# Side-chain replacements in an antibody Fv directed at universal stress protein

The site on universal stress protein posed a problem of mixed chemistry. A strand offered backbone hydrogen bonds and nonpolar side chains, but it ran into a polar loop carrying an arginine, with acidic residues nearby. A binder had to cover the nonpolar surface while compensating polar groups for the water they lost. All structures and binding outcomes described here were predicted by computation, and none was measured.

Target sequence: MTILVGYSPSPEGKAAVEFGIEQARAFDDVLVVLNAGIGETPDERGVATSKDIEELKETLQSSEVSHEILQFLRGNDPVEELLALAEATADTRMIVIGSRRRSPVGKLIMGSTAQRIILDSDVPVVSVKVDRTKK

Starting Fv: VH: EVQLVESGGGLVQPGRSLRLSCTASGFTIGDYDMDWVRQAPGKGLEWVAEIESKRVKYHTEYAESVKGRFTISRDDSKSIVYLQMNSLRTEDTALYYCTRVPGMIVLNKDYDLKNVWGKGTTVTVSS VL: DIQMTQSPSSVSASVGDRVTITCRASQSIGQSLNWYQQKPGKAPKLLIYKASTLESGVPSRFSGSGSGTDFTLTISSLQPEDFASYFCQQAKRGSWTFGGGTKVEME

Backbone model:
Amino acid sequence: MTILVGYSPSPEGKAAVEFGIEQARAFDDVLVVLNAGIGETPDERGVATSKDIEELKETLQSSEVSHEILQFLRGNDPVEELLALAEATADTRMIVIGSRRRSPVGKLIMGSTAQRIILDSDVPVVSVKVDRTKK
Amino acid sequence: EVQLVESGGGLVQPGRSLRLSCTASGFTIGDYDMDWVRQAPGKGLEWVAEIESKRVKYHTEYAESVKGRFTISRDDSKSIVYLQMNSLRTEDTALYYCTRVPGMIVLNKDYDLKNVWGKGTTVTVSS
Amino acid sequence: DIQMTQSPSSVSASVGDRVTITCRASQSIGQSLNWYQQKPGKAPKLLIYKASTLESGVPSRFSGSGSGTDFTLTISSLQPEDFASYFCQQAKRGSWTFGGGTKVEME
């Protein structure tokens, strides 16, 4: 089966990848990591930089988990792309996303991206929460 | 060599239908987004439609000017992209390009990132 | 819809000139902007993507800059093969839009 991770080059995105690695190892699943700007910060809706991708490759290679890295290079809606990928991939066990626990001004939040994914997903969704002020 | 060849253009009356084909060679189209872009005589470029790969469920998008009248589709086994154009209007007169654009790619294998454009096929809508 | 306003519509220049073309988006597109070159009777050719990244094989005299709503294509020293039309294109949304084009022609 497949663990699908929505990745952005952010503390939230990195936390989602680490959790996805743990799940793929535990279930002996394939890890599919999609860079589609799935994050809680508006600045992170674009394509990851070459440096970000190199770091991601190193992390996934060192994990020894079977994986694919998919990059979204087009400006389509990243939530729609992630959900379409999950539906088209046979035997998706779960979607893993990262989210901020708090807004930039410190209030507890659930971002619109996380809401849309949770409401529209046909598979389990795991939101990995990160408090940026602690990291 | 990577090529895209459009066909099916011609002269048609307003209100009629036409189907364009884009035949790909030198690459596997299944992993790529495919688009139609048109250019009216002496004018700029106008995006018409997109169809994404099977990997993202062949998601389609259309320009507002063609929504409800045009349908993009693909047959990956034949390496062909189609544009079905219904209820044609004179303002649809243009040179229609098929293009390959890297949309969603697999980064841990070799992947050709070049934009590829065909030479276009001319559609003239006139009474 | 994200509208792209491109200026100037044409420029007359000589070989060796610095040419600057601007493009403005009706709303922020971050760095999701492409630049194309089109010669008469030919299909468009991608020059720059993500506002400032040169496509493979594009000469270094071409450069792009900008973020948000305001973007610039610069040809640092115009060459004879650079006389063409240039188009910007937003790639923020799947519903792409192009600027109206800039024709660079020999003075």
């Amino acid at each position: 089966m497949t663990i699908l991770v929505g990745y952005s080059p952010s503390p939230e995105g990195k936390a989602a990848v680490e959790f996805g690695i743990e799940q793929a190892r535990a279930f002996d699943d394939v890890l599919v990591v999609l860079n589609a700007g799935i994050g809680e910060t508006p600045d992170e809706r674009g394509v990851a930089t070459s440096k970000d991708i190199e770091e991601l490759k190193e992390t996934l290679q060192s994990s020894e988990v079977s994986h694919e890295i998919l990059q979204f290079l087009r400006g389509n809606d990243p939530v729609e792309e992630l959900l379409a990928l999950a539906e088209a991939t046979a035997d998706t066990r779960m979607i893993v996303i990262g989210s901020r626990r708090r807004s930039p001004v410190g209030k507890l939040i659930m971002g619109s991206t996380a809401q849309r994914i949770i409401l529209d997903s046909d598979v389990p969704v795991v939101s990995v929460k990160v408090d940026r002020t602690k990291k | 060599e990577v090529q895209l060849v459009e066909s099916g253009g011609g002269l048609v009356q307003p209100g009629r239908s036409l189907r364009l084909s884009c035949t790909a060679s030198g690459f596997t189209i299944g992993d790529y987004d495919m688009d139609w872009v048109r250019q009216a005589p002496g004018k700029g470029l106008e995006w018409v439609a997109e169809i994404e790969s099977k990997r993202v469920k062949y998601h389609t998008e259309y320009a507002e000017s063609v929504k409800g009248r045009f349908t993009i589709s693909r047959d990956d086994s034949k390496s062909i992209v189609y544009l079905q154009m219904n209820s044609l209007r004179t303002e649809d007169t243009a040179l229609y390009y098929c293009t390959r654009v890297p949309g969603m790619i697999v980064l841990n294998k070799d992947y050709d990132l070049k934009n590829v454009w065909g030479k276009g096929t001319t559609v003239t809508v006139s009474s | 819809d994200i509208q792209m306003t491109q200026s100037p519509s044409s420029v007359s220049a000589s070989v060796g000139d610095r040419v600057t073309i601007t493009c403005r988006a009706s709303q922020s597109i971050g760095q999701s902007l492409n630049w194309y070159q089109q010669k008469p009777g030919k299909a468009p050719k991608l020059l720059i993507y993500k506002a400032s990244t040169l496509e493979s094989g594009v000469p270094s005299r071409f450069s792009g800059s900008g973020s948000g709503t305001d973007f610039t294509l610069t040809i640092s020293s115009l060459q004879p093969e650079d006389f063409a039309s240039y188009f910007c294109q937003q790639a923020k949304r799947g519903s792409w839009t192009f600027g109206g084009g800039t024709k660079v022609e020999m003075e």

Residues are numbered sequentially along each chain. HC and LC mark the antibody's heavy and light chains, and unprefixed residues belong to the target.

In the starting model, CDR-H3 lay along the strand, with HC G103, HC I105 and HC L107 making backbone hydrogen bonds to L73, Q71 and I69, respectively. HC D33, HC D35 and HC E50 formed salt bridges with R74. Each candidate was built from, and compared with, the best design available at the time, termed the parent sequence.

## HC M104L and LC G30Y

The candidate combining HC M104L with LC G30Y was far superior by the score and became the parent sequence. The leucine packed against L70 and F72, as the methionine had. In CDR-L1, where glycine had made no consistent contact, tyrosine lay against N76, D77 and P78. The pose also shifted, giving LC Q31 and LC S32 backbone hydrogen bonds with G75, and LC S32 a bond to the R74 backbone. Fuller engagement of this loop plausibly explained the gain, although neither replacement was tested alone.

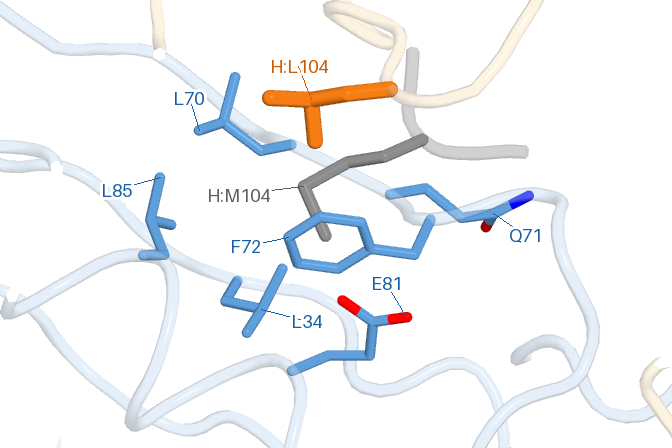
HC M104L near L70 and F72, with the old side chain in gray, the new one in orange and target residues in blue. These views use one predicted model apiece and draw its polar contacts as dashes; the text follows the consensus of the predictions, so the two can differ.

## HC V56M and LC W96H

Introducing HC V56M and LC W96H gave a superior score, and both were carried forward. Valine in CDR-H2 had reached only A88, whereas the longer methionine also met F72, A84 and L85, spanning strand and helix. In CDR-L3, the tryptophan had no lasting contact in the parent sequence, and histidine only grazed R74. The contacts suggested better nonpolar packing as the cause, but a contribution from histidine could not be excluded.

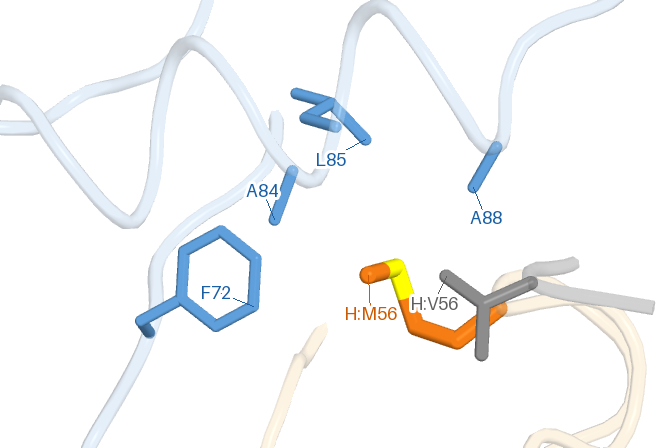
HC V56M beside F72, A84, L85 and A88.

## HC M56L and LC A91Y

HC M56L with LC A91Y was inferior by the score and was set aside. Leucine retained F72 but lost the helix residues A84, L85 and A88. The CDR-L3 tyrosine, replacing an alanine that had scarcely reached R74, packed against it and hydrogen-bonded to the L73 and R74 backbones. Elsewhere, HC P102 met L73 and LC K92 met N76, while LC Y30 lost P78. The branched leucine may have lacked the necessary reach, or the bulky tyrosine may have disturbed the fit around the loop.

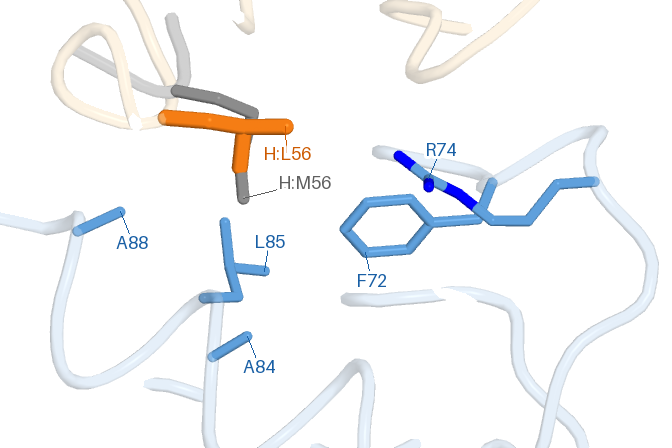
HC M56L with F72, A84, L85 and A88.

## HC R55G and LC S32I

The pairing of HC R55G and LC S32I scored as far inferior, leaving the parent sequence in place. The CDR-H2 arginine had formed a salt bridge with E68 and a hydrogen bond with T89. The CDR-L1 serine had bonded to the R74 and G75 backbones and rested against N76. The candidate could not be placed reliably on the target, so its contacts were unknown. Removing the arginine side chain or crowding the polar loop with isoleucine could each have been responsible.

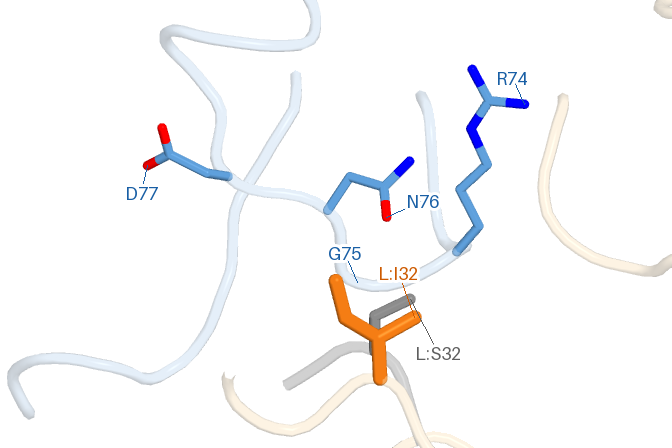
LC S32I at the loop comprising R74, G75, N76 and D77.

## LC Y30F

LC Y30F was comparable to the parent sequence by the score and was not retained. Phenylalanine kept the packing against N76 and D77 but not P78. Neither that contact nor the tyrosine hydroxyl therefore appeared essential to predicted binding.

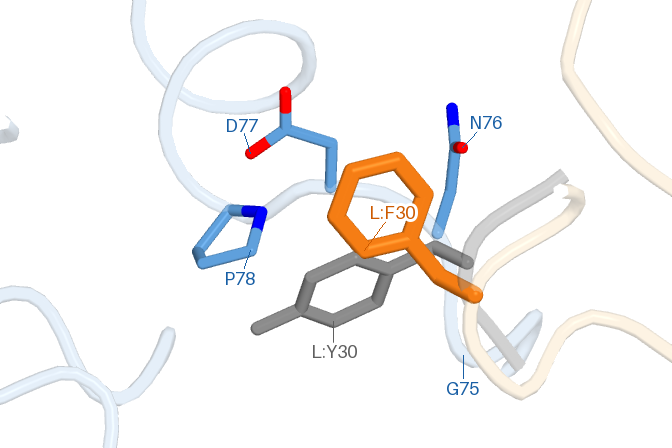
LC Y30F beside N76, D77 and P78.

## LC R93P

The score was essentially unchanged by LC R93P, and arginine was kept. This CDR-L3 residue had packed against A84 while holding its positive charge near R74. Proline removed that charge and contacted R74 and N76. LC K92 gained a hydrogen bond to N76, but HC D33 lost its salt bridge with R74, so gains and losses may have cancelled.

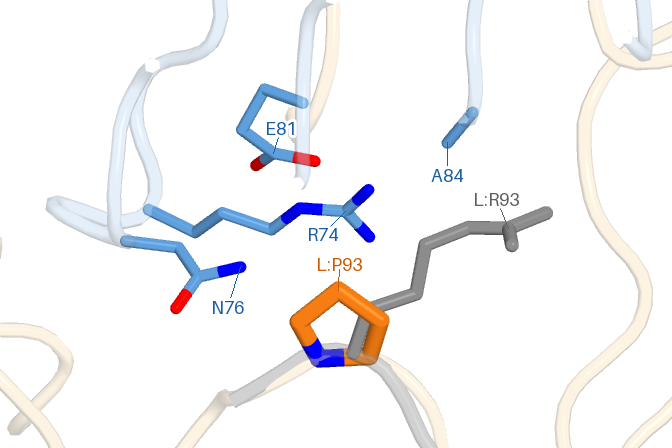
LC R93P among R74, N76, E81 and A84.

## HC R55H

HC R55H was neither superior nor inferior by the score and was not adopted. Histidine exchanged the E68 salt bridge and T89 hydrogen bond for a hydrogen bond to E68 and packing against L70. HC K57 also reached A90, while LC K92 lost a salt bridge with E80. A smaller polar residue thus seemed able to stand in for arginine.

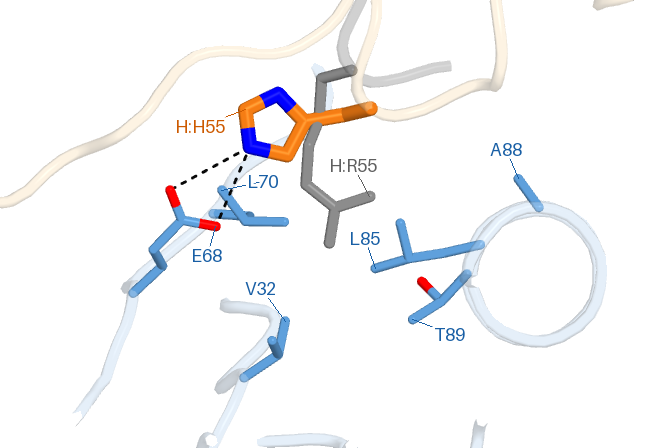
HC R55H near E68, L70 and T89.

## HC E50Q

With HC E50Q the score stayed about level, and the parent sequence stood. The CDR-H2 glutamate had only marginal contact with R74 in the parent model, and neutral glutamine made no stable contact. The salt bridge from HC D33 to R74 again disappeared without evident cost, suggesting that predicted binding depended little on it.

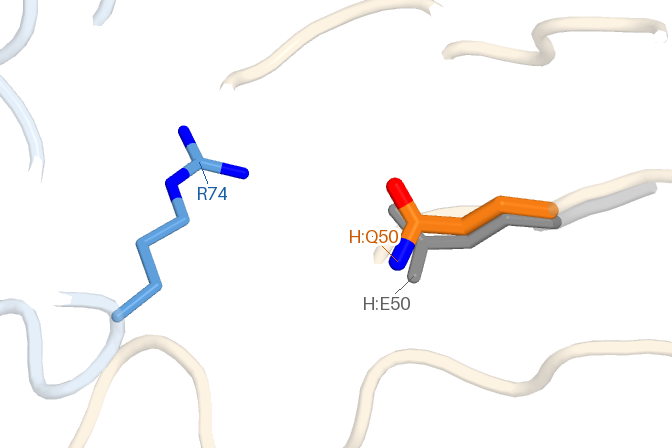
HC E50Q shown with R74.

## LC L33F and LC Y49R

The candidate bearing LC L33F and LC Y49R roughly matched the parent score and was not taken further. Before and after replacement, the CDR-L1 position only brushed R74 and the framework position only brushed L73. Such peripheral placement probably explained the tolerance. A new salt bridge between LC R93 and E81 brought no apparent net benefit.

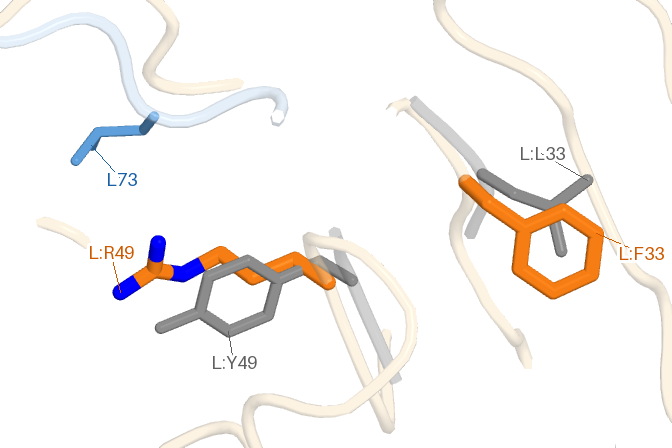
LC Y49R and LC L33F shown with L73.

## HC K57V and HC G103H

Together, HC K57V and HC G103H left the score much as it was, and neither was kept. Valine in CDR-H2 packed against A88 as lysine had, suggesting that this contact needed no charge. Histidine preserved the glycine's backbone bond with L73 and added a hydrogen bond and packing with R74, which LC R93 now also touched. The contacts did not explain why these additions brought no gain.

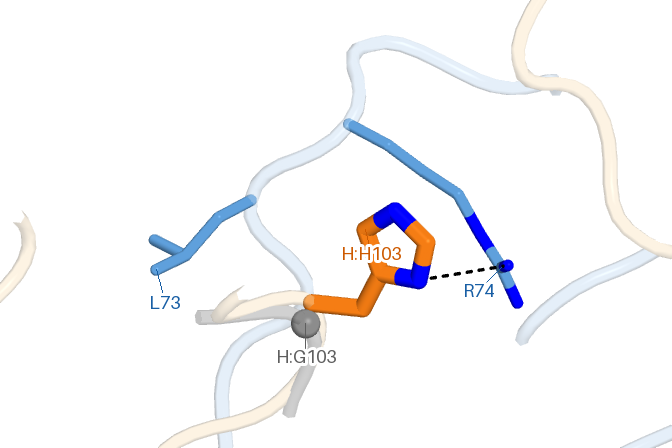
HC G103H beside L73 and R74.

## HC L104N

HC L104N scored on a par with the parent sequence, which was retained. Leucine had lain against L70, Q71 and F72, whereas the polar asparagine contacted R74. LC Y30 gained a hydrogen bond to D77 but lost P78, and HC L107 lost its backbone bond to target K57. The tolerance argued against a strict need for a nonpolar side chain here.

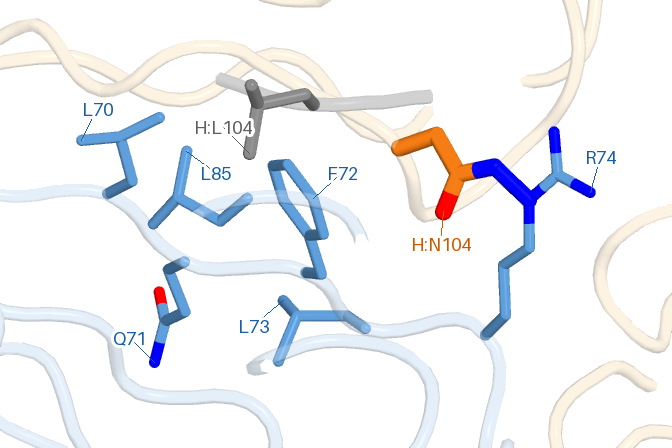
HC L104N near L70, Q71, F72 and R74.

## LC Y30R and LC A91D

Combining LC Y30R with LC A91D made no appreciable difference to the score, and both were dropped. Arginine kept only D77 of the tyrosine's partners, while aspartate turned the alanine's slight contact with R74 into packing and a salt bridge. The hydrogen bonds from LC Q31 to G75 and LC S32 to R74 were lost, although LC S32 gained packing with G75 and LC R93 a backbone bond to N76. The new charge pair may have offset a looser hold on the loop.

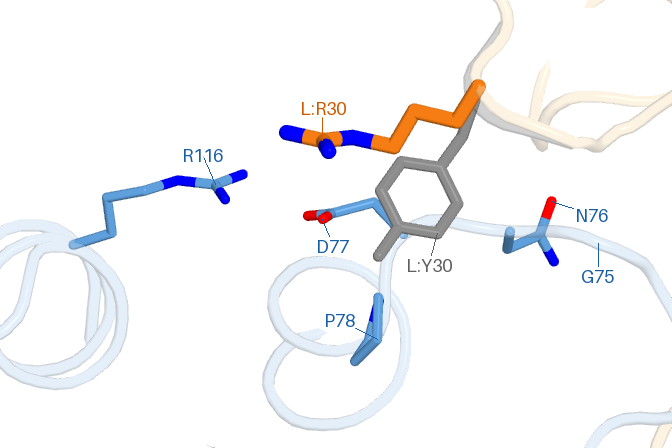
LC Y30R with N76, D77 and P78.

## LC Q31K

By the score, LC Q31K was about equivalent to the parent sequence, so glutamine remained. Both residues bonded to G75 through the backbone, which probably made the side chain's identity unimportant.

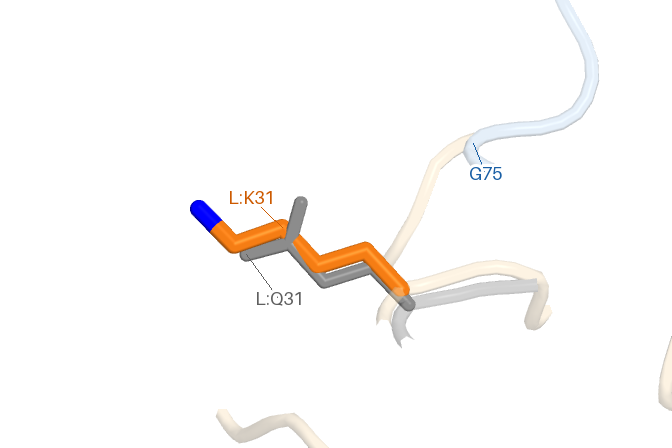
LC Q31K next to G75.

## HC V106D

HC V106D was superior by the score and became the parent sequence. Aspartate packed against L70 from CDR-H3, as valine had, but placed a negative charge near E68, and HC M56 lost contact with L85. Both changes would ordinarily be considered unfavorable, so the contacts did not account for the improvement.

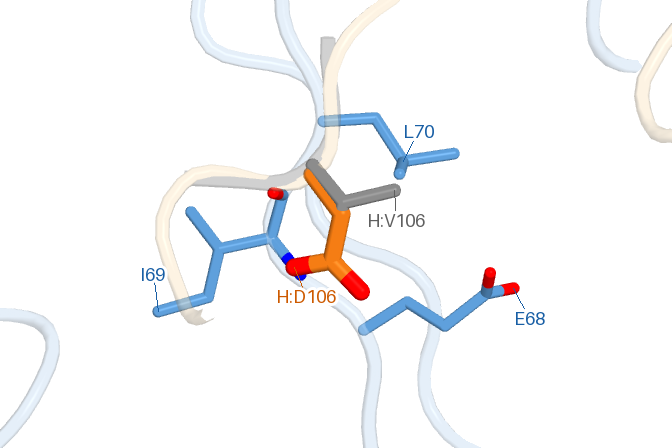
HC V106D alongside E68, I69 and L70.

## The accumulated replacements

The best design carried HC V56M, HC M104L, HC V106D, LC G30Y and LC W96H. It was far superior to the starting Fv by the score, and its interface, in which LC H96 hydrogen-bonded to R74, was predicted with confidence.

Final Fv: VH: EVQLVESGGGLVQPGRSLRLSCTASGFTIGDYDMDWVRQAPGKGLEWVAEIESKRMKYHTEYAESVKGRFTISRDDSKSIVYLQMNSLRTEDTALYYCTRVPGLIDLNKDYDLKNVWGKGTTVTVSS VL: DIQMTQSPSSVSASVGDRVTITCRASQSIYQSLNWYQQKPGKAPKLLIYKASTLESGVPSRFSGSGSGTDFTLTISSLQPEDFASYFCQQAKRGSHTFGGGTKVEME

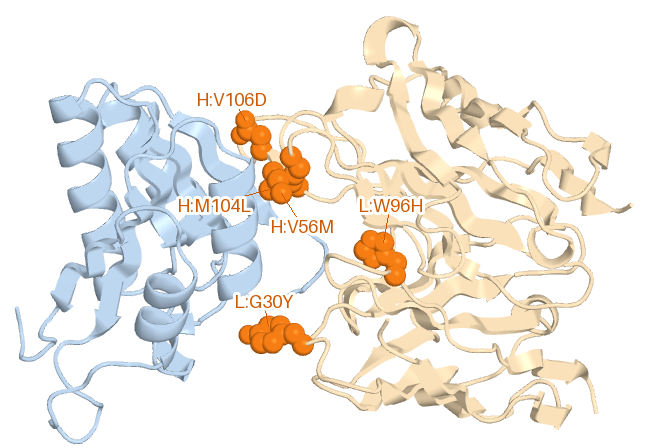
The final complex, with the target in pale blue, the binder in pale orange and side chains differing from the start as orange spheres.

Overall, the predictions favored a binder that held the target's backbone along both strand and loop. HC G103, HC I105 and HC L107 paired with the stretch from I69 to L73, the latter two adding nonpolar packing, while LC Q31 and LC S32 held G75. Around this scaffold, the favored designs had a large side chain at LC 30, where either aromatic tested served, a long, flexible nonpolar one at HC 56, and a hydrogen-bond donor facing E68 at HC 55. Aspartate was preferred to valine at HC 106, the only gain traced to a single replacement.

R74 was flanked by HC D33, HC E50 and LC H96, but candidates adding further contacts to it gained nothing overall. The predictions disfavored leucine at HC 56 combined with tyrosine at LC 91 and, most strongly, glycine at HC 55 combined with isoleucine at LC 32. They therefore supported preserving the reach of CDR-H2 and keeping the side chains at LC 32 and LC 91 small.